# A helical minibinder against an Achromobacter transcriptional regulator

The starting design is a 94-residue helical minibinder that spreads across several helices of its target, a transcriptional regulator from Achromobacter.

Target: MIENDIFKALADPTRRAIFEKLAPGGMNASALRVGMDISQSAMSQHLAVLRKAGLVREERQGRFVNYEVDPDGLALIAGWLSKYRAYWPARVDALKALLKDMDQ

Starting binder: SDFEELFEEHEDELARALRDLAFEQAREEVVREHGREPTREEAKEYLEEFVESLEEVLEAVDSGDLEGLAKIPGLASLLIVLREVEQELEERAR

The predicted pose of the binder on its target:
């Protein structure tokens, strides 16, 4: 299942952080590393995993490579979310109630 | 369906599991960013943001707004939490 590849790729907190940094817009690997304590080779390996899972795609411009969130991966995520969408709101409401109990 | 019934039958347990799993994600983020355990206030703030993001995700899915979905803060962490809840339900469905 291609959705299982997505969740395996996002199981790593560094890959989640990379994915989150790409959410507002694409950037190259050097820009992604800003604020992250990982090597260039580790970043390249993380991006390869995300790309293979369909979460990230490359866009080449000459000798430069930009990475961006892959719309195909987003469509799979949305499809997975929609299977259970009727059932999540009640859990959100219950979670809000639990958070209110934490205020004090 | 079986999932519908499981969601209704285990509502309180699922809400607590969602809270606990979201707390774990918040802890991971604070430890990664700051190298220490979160304060109570930091954990609560991240969890509140998680709830807001989940609401936005559900709205984006309902409207078919894939571009908006991509920009929702914490989407990746939220997906991991929701996947773990789904797996819990599947185990209960046998």
């Amino acid at each position: 299942m291609i959705e299982n590849d997505i969740f395996k790729a996002l199981a790593d907190p560094t890959r989640r952080a990379i994915f989150e940094k790409l959410a507002p817009g694409g950037m190259n690997a050097s820009a992604l590393r800003v604020g992250m304590d990982i090597s260039q080779s580790a970043m390249s390996q993380h991006l390869a995993v995300l790309r293979k899972a369909g979460l990230v795609r490359e866009e080449r411009q000459g000798r430069f490579v930009n990475y961006e969130v892959d719309p195909d991966g987003l469509a799979l995520i949305a499809g997975w979310l929609s299977k259970y969408r009727a059932y999540w709101p009640a859990r959100v409401d219950a979670l809000k109630a639990l958070l209110k109990d934490m205020d004090q | 369906s079986d999932f519908e019934e499981l969601f209704e039958e285990h509502e309180d347990e699922l809400a607590r599991a969602l809270r606990d799993l979201a707390f774990e994600q918040a802890r991971e983020e604070v430890v990664r960013e700051h190298g220490r355990e979160p304060t109570r206030e930091e954990a609560k703030e991240y969890l509140e943001e998680f709830v807001e993001s989940l609401e936005e995700v559900l709205e984006a899915v309902d409207s078919g707004d894939l571009e908006g979905l991509a920009k929702i803060p914490g989407l990746a962490s939220l997906l991991i939490v929701l996947r773990e809840v789904e797996q819990e339900l599947e185990e209960r469905a046998r």

The binder's first three helices run along the target's C-terminal stretch, from Leu81 to Asp103. Its fifth helix lies between the target's N-terminal region and the aromatic rings of Trp80, Tyr84 and Trp88. All structures and effects here come from computational prediction, and none has been confirmed experimentally.

Each round mutates the best binder so far, the incumbent, and is judged against it. Mutations always refer to the binder.

## The fifth helix and the aromatic face

Round 1 makes A76N, S77W, L82Y and R83Q. Ala76 touches target Leu10 and Arg16, Ser77 is peripheral, Leu82 meets target Trp80 and Trp88, and Arg83 hydrogen-bonds to target Asn4. Predicted affinity is lower. Asn76 hydrogen-bonds to target Glu20 but leaves Leu10, while Gln83 loses Asn4 and Trp80. Those losses may outweigh Tyr82's added contact with target Phe7.

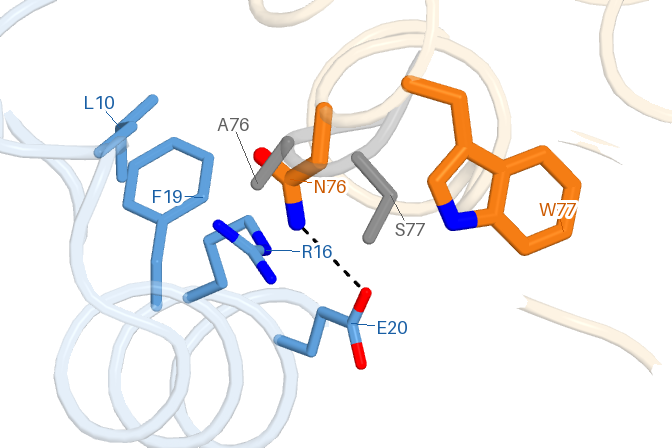
A76N and S77W near target Leu10, Arg16, Phe19 and Glu20, with old side chains gray, new ones orange and target residues blue. These views use one predicted model apiece and draw its polar contacts as dashes; the text counts only contacts that most of the models share.

Round 2 combines L14A, L47F, L79K and I80Y. These residues touch, respectively, target Arg91, Leu99, the Ile77/Trp80/Leu81 cluster and Leu10. Predicted binding is greatly reduced. Phe47 and Tyr80 broaden their contacts, but Ala14 loses its partner. Lys79 reaches target Glu3, yet placing a charge among hydrophobic residues probably costs more than that salt bridge returns.

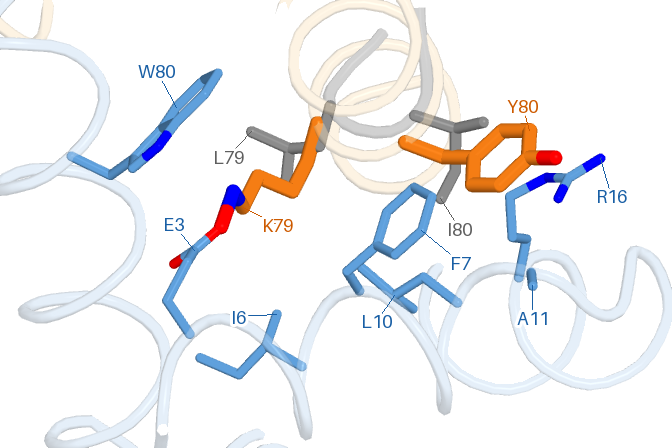
L79K and I80Y with target Glu3, Phe7, Leu10 and Trp80.

Round 3 brings V61A, L75G, I80L and R83G. Val61 rests against target Leu81 and Ser82, Leu75's backbone bonds to target Glu20, and Ile80 and Arg83 face the target's N-terminal region. The set is expected to hurt. Leu80 gains neighbors, but Gly83 gives up target Asn4 and Trp80, and the glycines may loosen the helix.

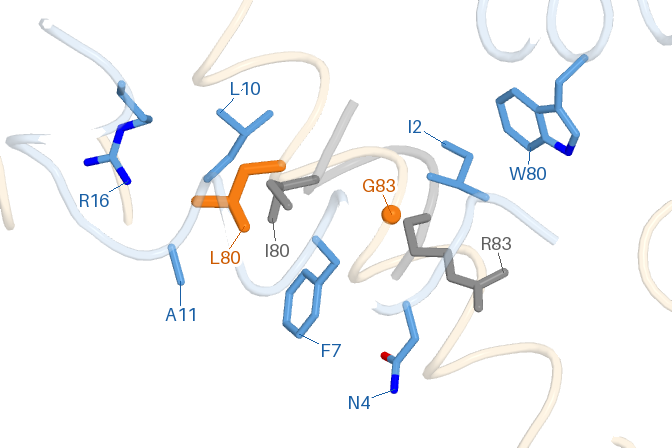
I80L and R83G with target Asn4, Phe7, Leu10 and Trp80.

Round 4 tries F7L, E11K, L47F and L82I. Binder Phe7 spans target Tyr84, Tyr87, Trp88 and Arg91, which Glu11 grazes; Leu47 and Leu82 have their original contacts. This is computed to be unfavorable. Ile82 holds both tryptophans, but Leu7 keeps only Tyr87 and Lys11 brings positive charge to Arg91, both plausible costs.

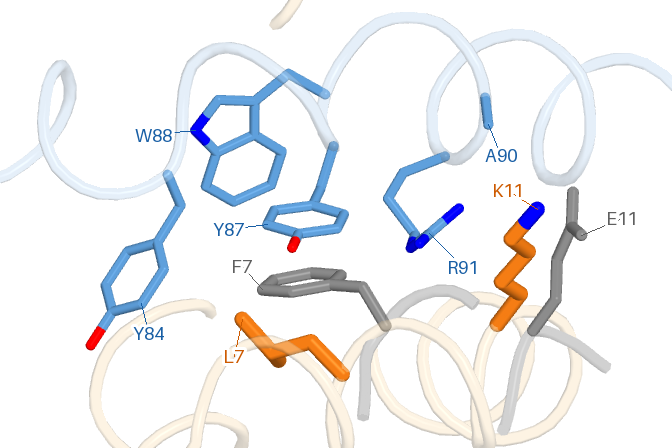
F7L and E11K beside target Tyr84, Tyr87, Trp88 and Arg91.

## The two ends of the interface

Round 5 introduces L14E, L47F, E48R and A76P. Leu14 lies against target Arg91, Leu47 against Leu99, and Ala76 against Leu10 and Arg16, while Glu48 only brushes Leu99. Predicted affinity is higher, and this becomes the incumbent, carrying all four mutations forward.

Glu14 forms a salt bridge with target Arg91, Phe47 covers Leu95, Leu98, Leu99 and Met102, and Arg48 leans on Leu99. Pro76 adds target Phe19, and its rigid ring may suit the start of a helix. No mutation can take sole credit, and Phe47 has already appeared in two losing sets.

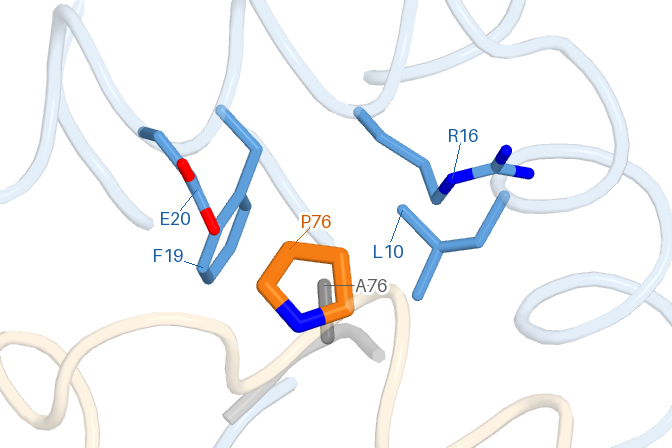
A76P with target Leu10, Arg16, Phe19 and Glu20.

Round 6 makes L6M, R19F, L75I and E86K. Leu6 has no stable partner, Arg19 touches target Leu98, Leu75 touches Phe19, and Glu86 hydrogen-bonds to Trp80 and Tyr84. The combination is expected to reduce affinity. Met6 reaches target Leu98, but Ile75 retreats from Phe19 and Lys86 leaves Trp80. A cation may fit that aromatic site poorly.

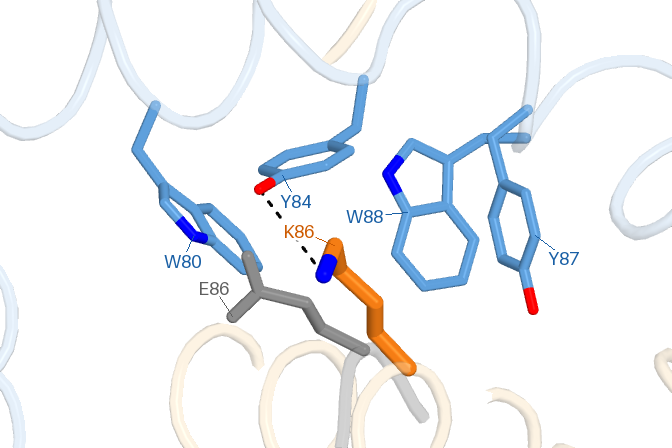
E86K among target Trp80, Tyr84, Tyr87 and Trp88.

Round 7 tests F23Y, D62E, P76D and L89Q. Phe23 meets target Met102, Asp62 pairs with Arg85, Pro76 sits by Phe19 and Glu20, and Leu89 touches Tyr87. Predicted binding is reduced. Tyr23 and Glu62 keep their partners, while Gln89 disengages. Asp76 crowds the like-charged target Glu20, and repulsion could explain why binder Gly74 loses its backbone bond there.

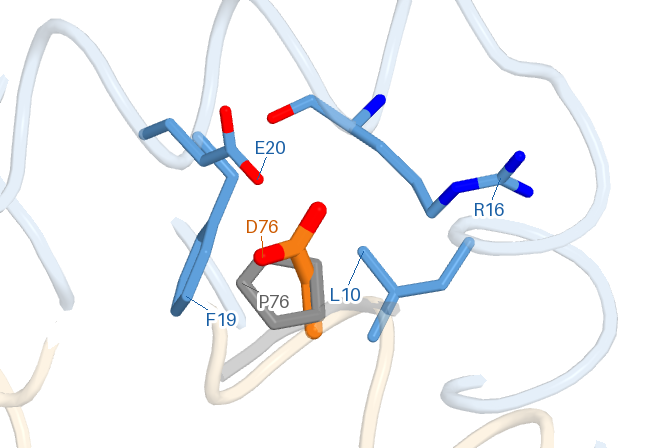
P76D with target Leu10, Arg16, Phe19 and Glu20.

In round 8 the mutations are A15E, L18A, F47Q and E90Q. Ala15, Leu18 and Phe47 converge on target Leu95, while Glu90 skims Tyr84. Predicted affinity is lower. Gln47 retains only target Met102, Glu15 comes off Leu95 and Ala18 loses Arg91. Stripping nonpolar cover from the target's leucines is the likely cost.

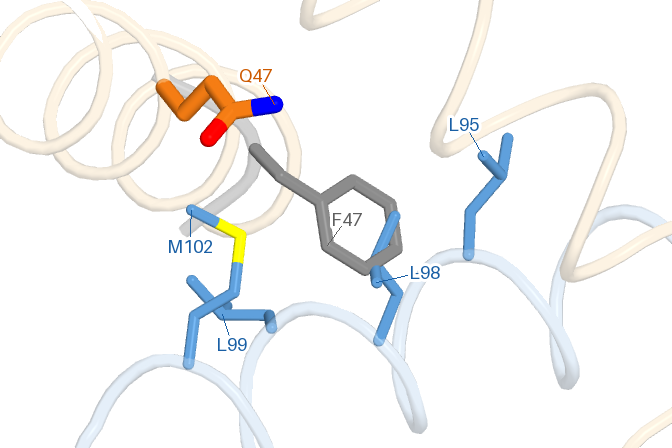
F47Q with target Leu95, Leu98, Leu99 and Met102.

## The central helices and their margins

Round 9 applies R32I, V61T, L69M and L89Y. Arg32 touches target Pro13 near the like-charged Arg16, Val61 meets Ala78 and Leu81, Leu69 hovers near Leu74, and Leu89 touches Tyr87. Predicted binding is essentially unchanged, so the incumbent stays. Ile32 removes the charge conflict and Met69 engages target Leu74 and Ile77, but Thr61 loses Leu81 and Tyr89 draws back. These changes may cancel.

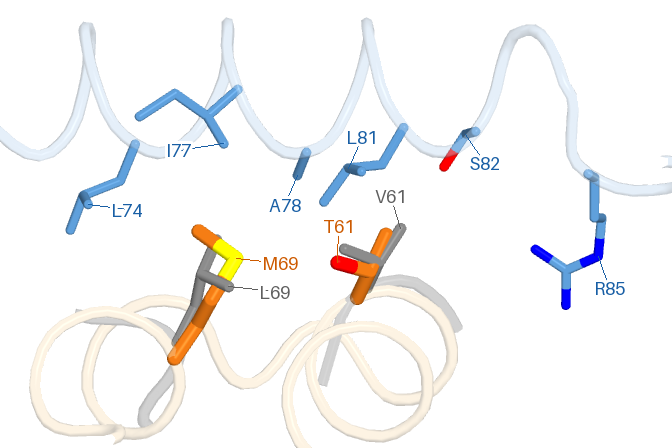
V61T and L69M near target Leu74, Ile77, Ala78 and Leu81.

Round 10 makes R48L, R83V, E86M and L89R. Arg48 touches target Leu99, Arg83 touches Phe7 and Trp80, Glu86 bonds to Trp80 and Tyr84, and Leu89 meets Tyr87. The computed effect is about neutral, and nothing is adopted. Met86 trades hydrogen bonds for wider contact that includes target Tyr87 and Trp88. The other replacements keep their partners, suggesting some tolerance at those positions.

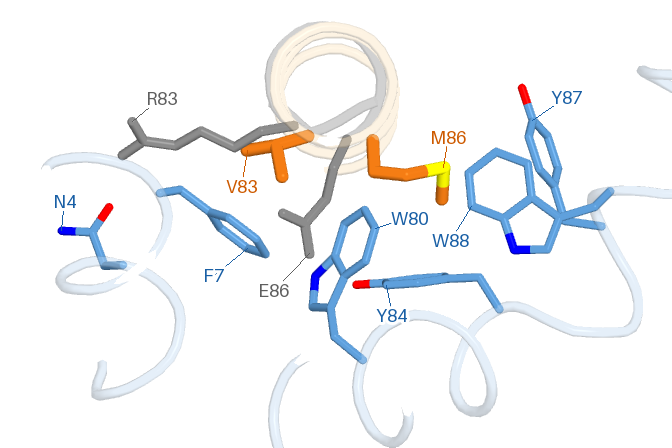
E86M and R83V with target Phe7, Trp80, Tyr84 and Trp88.

Round 11 combines R19W, D62E, G74L and L79R. Arg19 touches target Leu98, Asp62 pairs with Arg85, Gly74's backbone bonds to Glu20, and Leu79 contacts Ile77. This is computed to be strongly unfavorable. The Arg85 bridge and Glu20 bond both disappear, and Arg79 turns toward target Phe7 and Ala11. As in round 2, a cation at 79 may dislodge the fifth helix; here binder Pro76 also loses target Phe19.

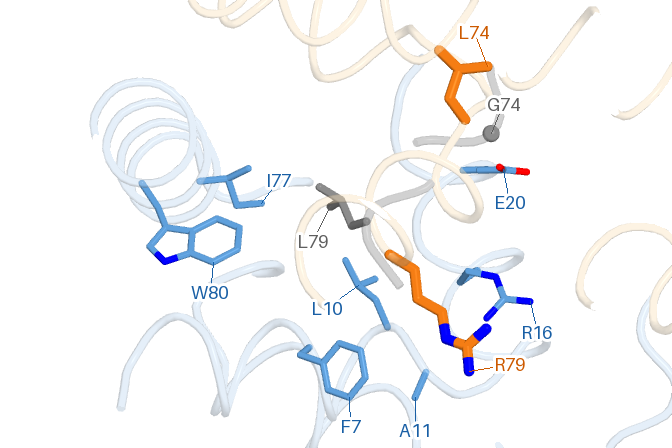
L79R and G74L with target Phe7, Ala11, Glu20 and Ile77.

Round 12 brings E11P, K71R, S77D and E86M. Glu11 pairs with target Arg91, Lys71 grazes Ala23 and Pro24, Ser77 grazes Arg16, and Glu86 bonds to Trp80 and Tyr84. The set is expected to enhance affinity, and all four mutations enter the new incumbent.

Asp77 forms a salt bridge with target Arg16, and Met86 lays its flexible, nonpolar chain against Trp80, Tyr84, Tyr87 and Trp88. Pro11 surrenders a salt bridge and Arg71 stays peripheral. Since Met86 also appeared in a neutral set, Asp77 is an attractive explanation, though nothing isolates it.

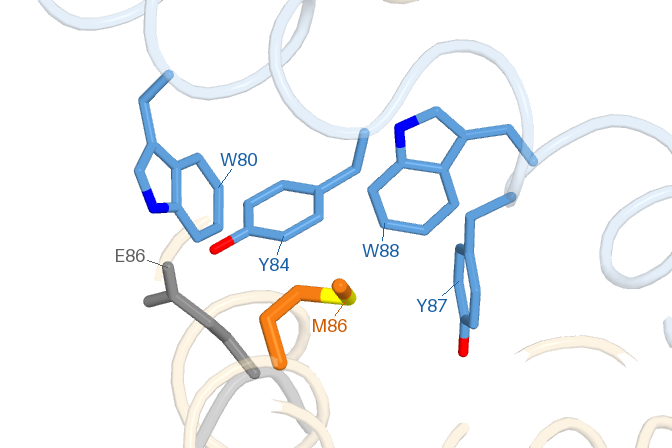
E86M among target Trp80, Tyr84, Tyr87 and Trp88.

## The C-terminal helix and neighboring rings

Round 13 tries P11K, R48D, L58E and R83K. Pro11 is marginal; in this incumbent Arg48 pairs with target Asp103, Leu58 touches Trp88, and Arg83 bonds to Asn4. Predicted affinity is much lower. Glu58 gains a bridge to target Arg85, but Asp48 and Lys83 lose their polar links. Reversing the charge near Asp103 and putting a carboxylate against Trp88 may both be costly.

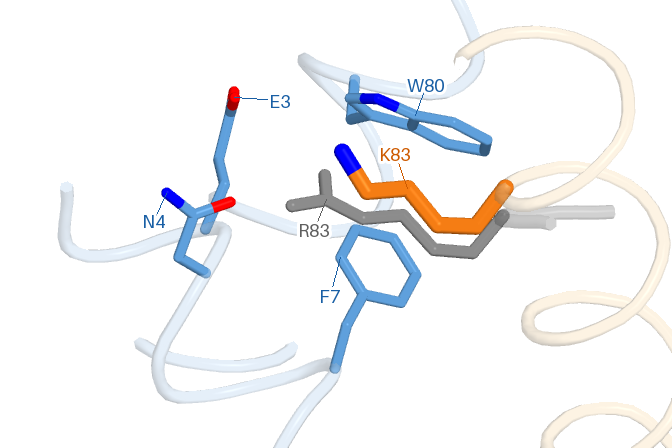
R83K with target Glu3, Asn4, Phe7 and Trp80.

Round 14 makes F7V, L18R, F47M and V61S. Binder Phe7 meets target Tyr84 and Tyr87, Leu18 and Phe47 share Leu95, and Val61 contacts Ala78, Leu81 and Ser82. These are expected to hurt. Val7 detaches, and both Arg18 and Met47 leave Leu95. Ser61's new hydrogen bond to the target's Ala78 backbone apparently cannot replace that hydrophobic contact.

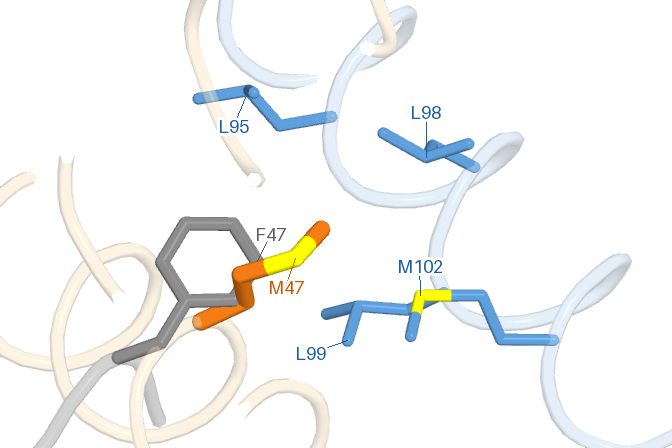
F47M with target Leu95, Leu98, Leu99 and Met102.

Round 15 tests F7W, E8Q, L75R and D77E. Binder Phe7 lies against the target's tyrosines, Glu8 and Leu75 make only glancing contacts, and Asp77 pairs with target Arg16. Predicted binding is sharply reduced. Trp7 keeps the tyrosines, and Glu77 keeps its bridge but approaches target Glu20. Repulsion there may contribute, although the contacts do not explain so large a drop.

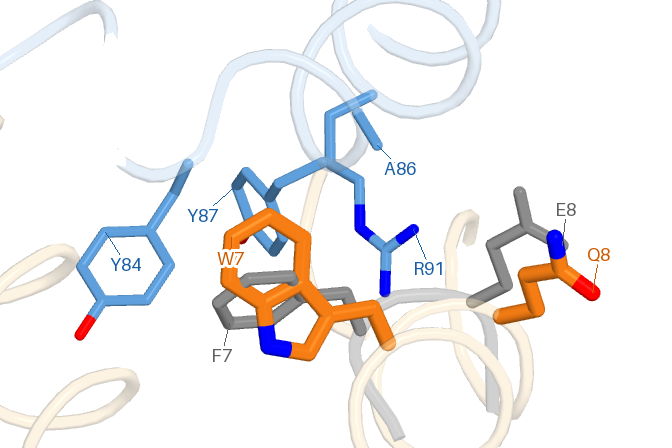
F7W and E8Q with target Tyr84, Ala86, Tyr87 and Arg91.

Round 16 combines F23D, V51M, A70V and M86L. Phe23 touches target Met102, Val51 touches Leu95, Ala70 touches Leu74, and Met86 sits among the aromatic rings. The result is computed to be unfavorable. Leu86 preserves the same partners, and Met51 and Val70 add more. Asp23 abandons target Met102, making it the most visible suspect.

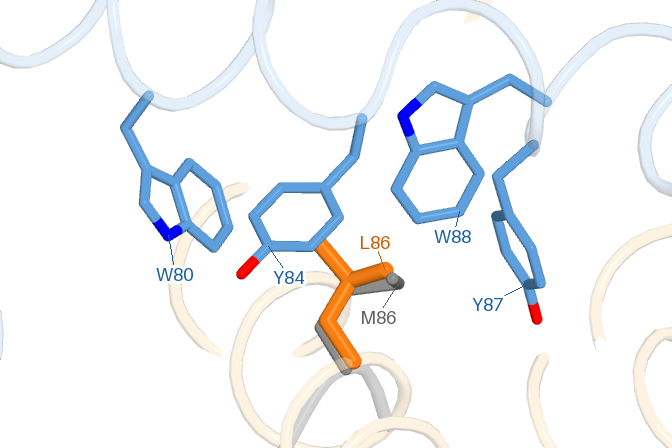
M86L among target Trp80, Tyr84, Tyr87 and Trp88.

Round 17 makes E8N, K44R, R48Q and L82F. Glu8 skims target Arg91, Lys44 and Arg48 both pair with Asp103, and Leu82 meets Trp80 and Trp88. Predicted affinity is lower. Arg44 keeps its bridge and Phe82 adds target Leu81, but Gln48 loses Asp103. That loss may matter, though Leu48 was tolerated earlier; the larger ring at 82 could also fit poorly.

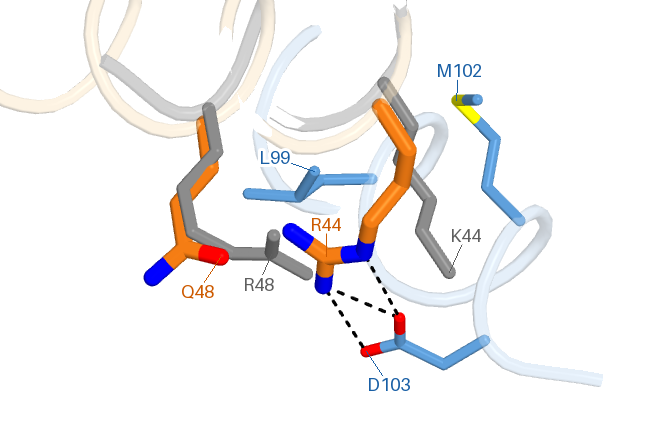
K44R and R48Q with target Leu99, Met102 and Asp103.

## The whole interface

The best design is the round 12 incumbent, carrying E11P, L14E, L47F, E48R, K71R, A76P, S77D and E86M. Its interface is confidently modelled, and its predicted affinity is higher than the starting design's.

Final binder: SDFEELFEEHPDEEARALRDLAFEQAREEVVREHGREPTREEAKEYFREFVESLEEVLEAVDSGDLEGLARIPGLPDLLIVLREVMQELEERAR

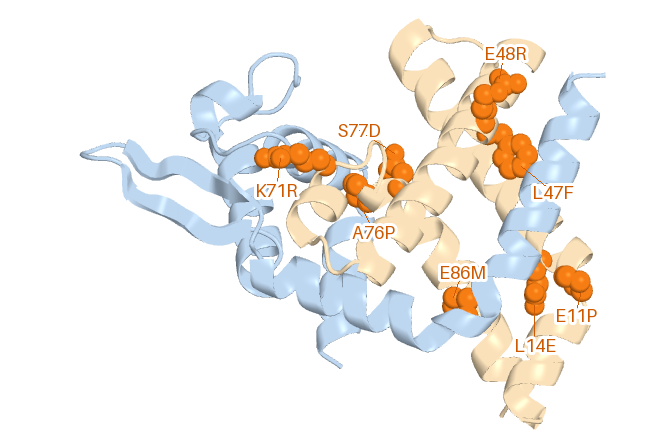
The final complex, with the target pale blue, the binder pale orange and side chains that differ from the start as orange spheres.

Because mutations came in groups, individual preferences remain inferences. The predictions favor nonpolar cover over the target's Leu95, Leu98, Leu99 and Met102, supplied by binder Leu18, Phe23 and Phe47. They favor binder Phe7, Leu58, Leu82 and Met86 against the aromatic face, with Leu79 beside target Ile77 and Leu81. Near the target's N-terminal region, they favor binder Gly74 and Pro76, with Ile80 against target Leu10.

Around these patches, the favored binder charges complement the target's: Glu14 for Arg91, Asp62 for Arg85, Asp77 for Arg16, and Lys44 and Arg48 for Asp103. The predictions argue against cations at binder position 79, carboxylates close to target Glu20, and small or polar replacements that uncover the target's C-terminal leucines. Extra contacts alone are a poor guide, since many sets that add them are still predicted to bind less well.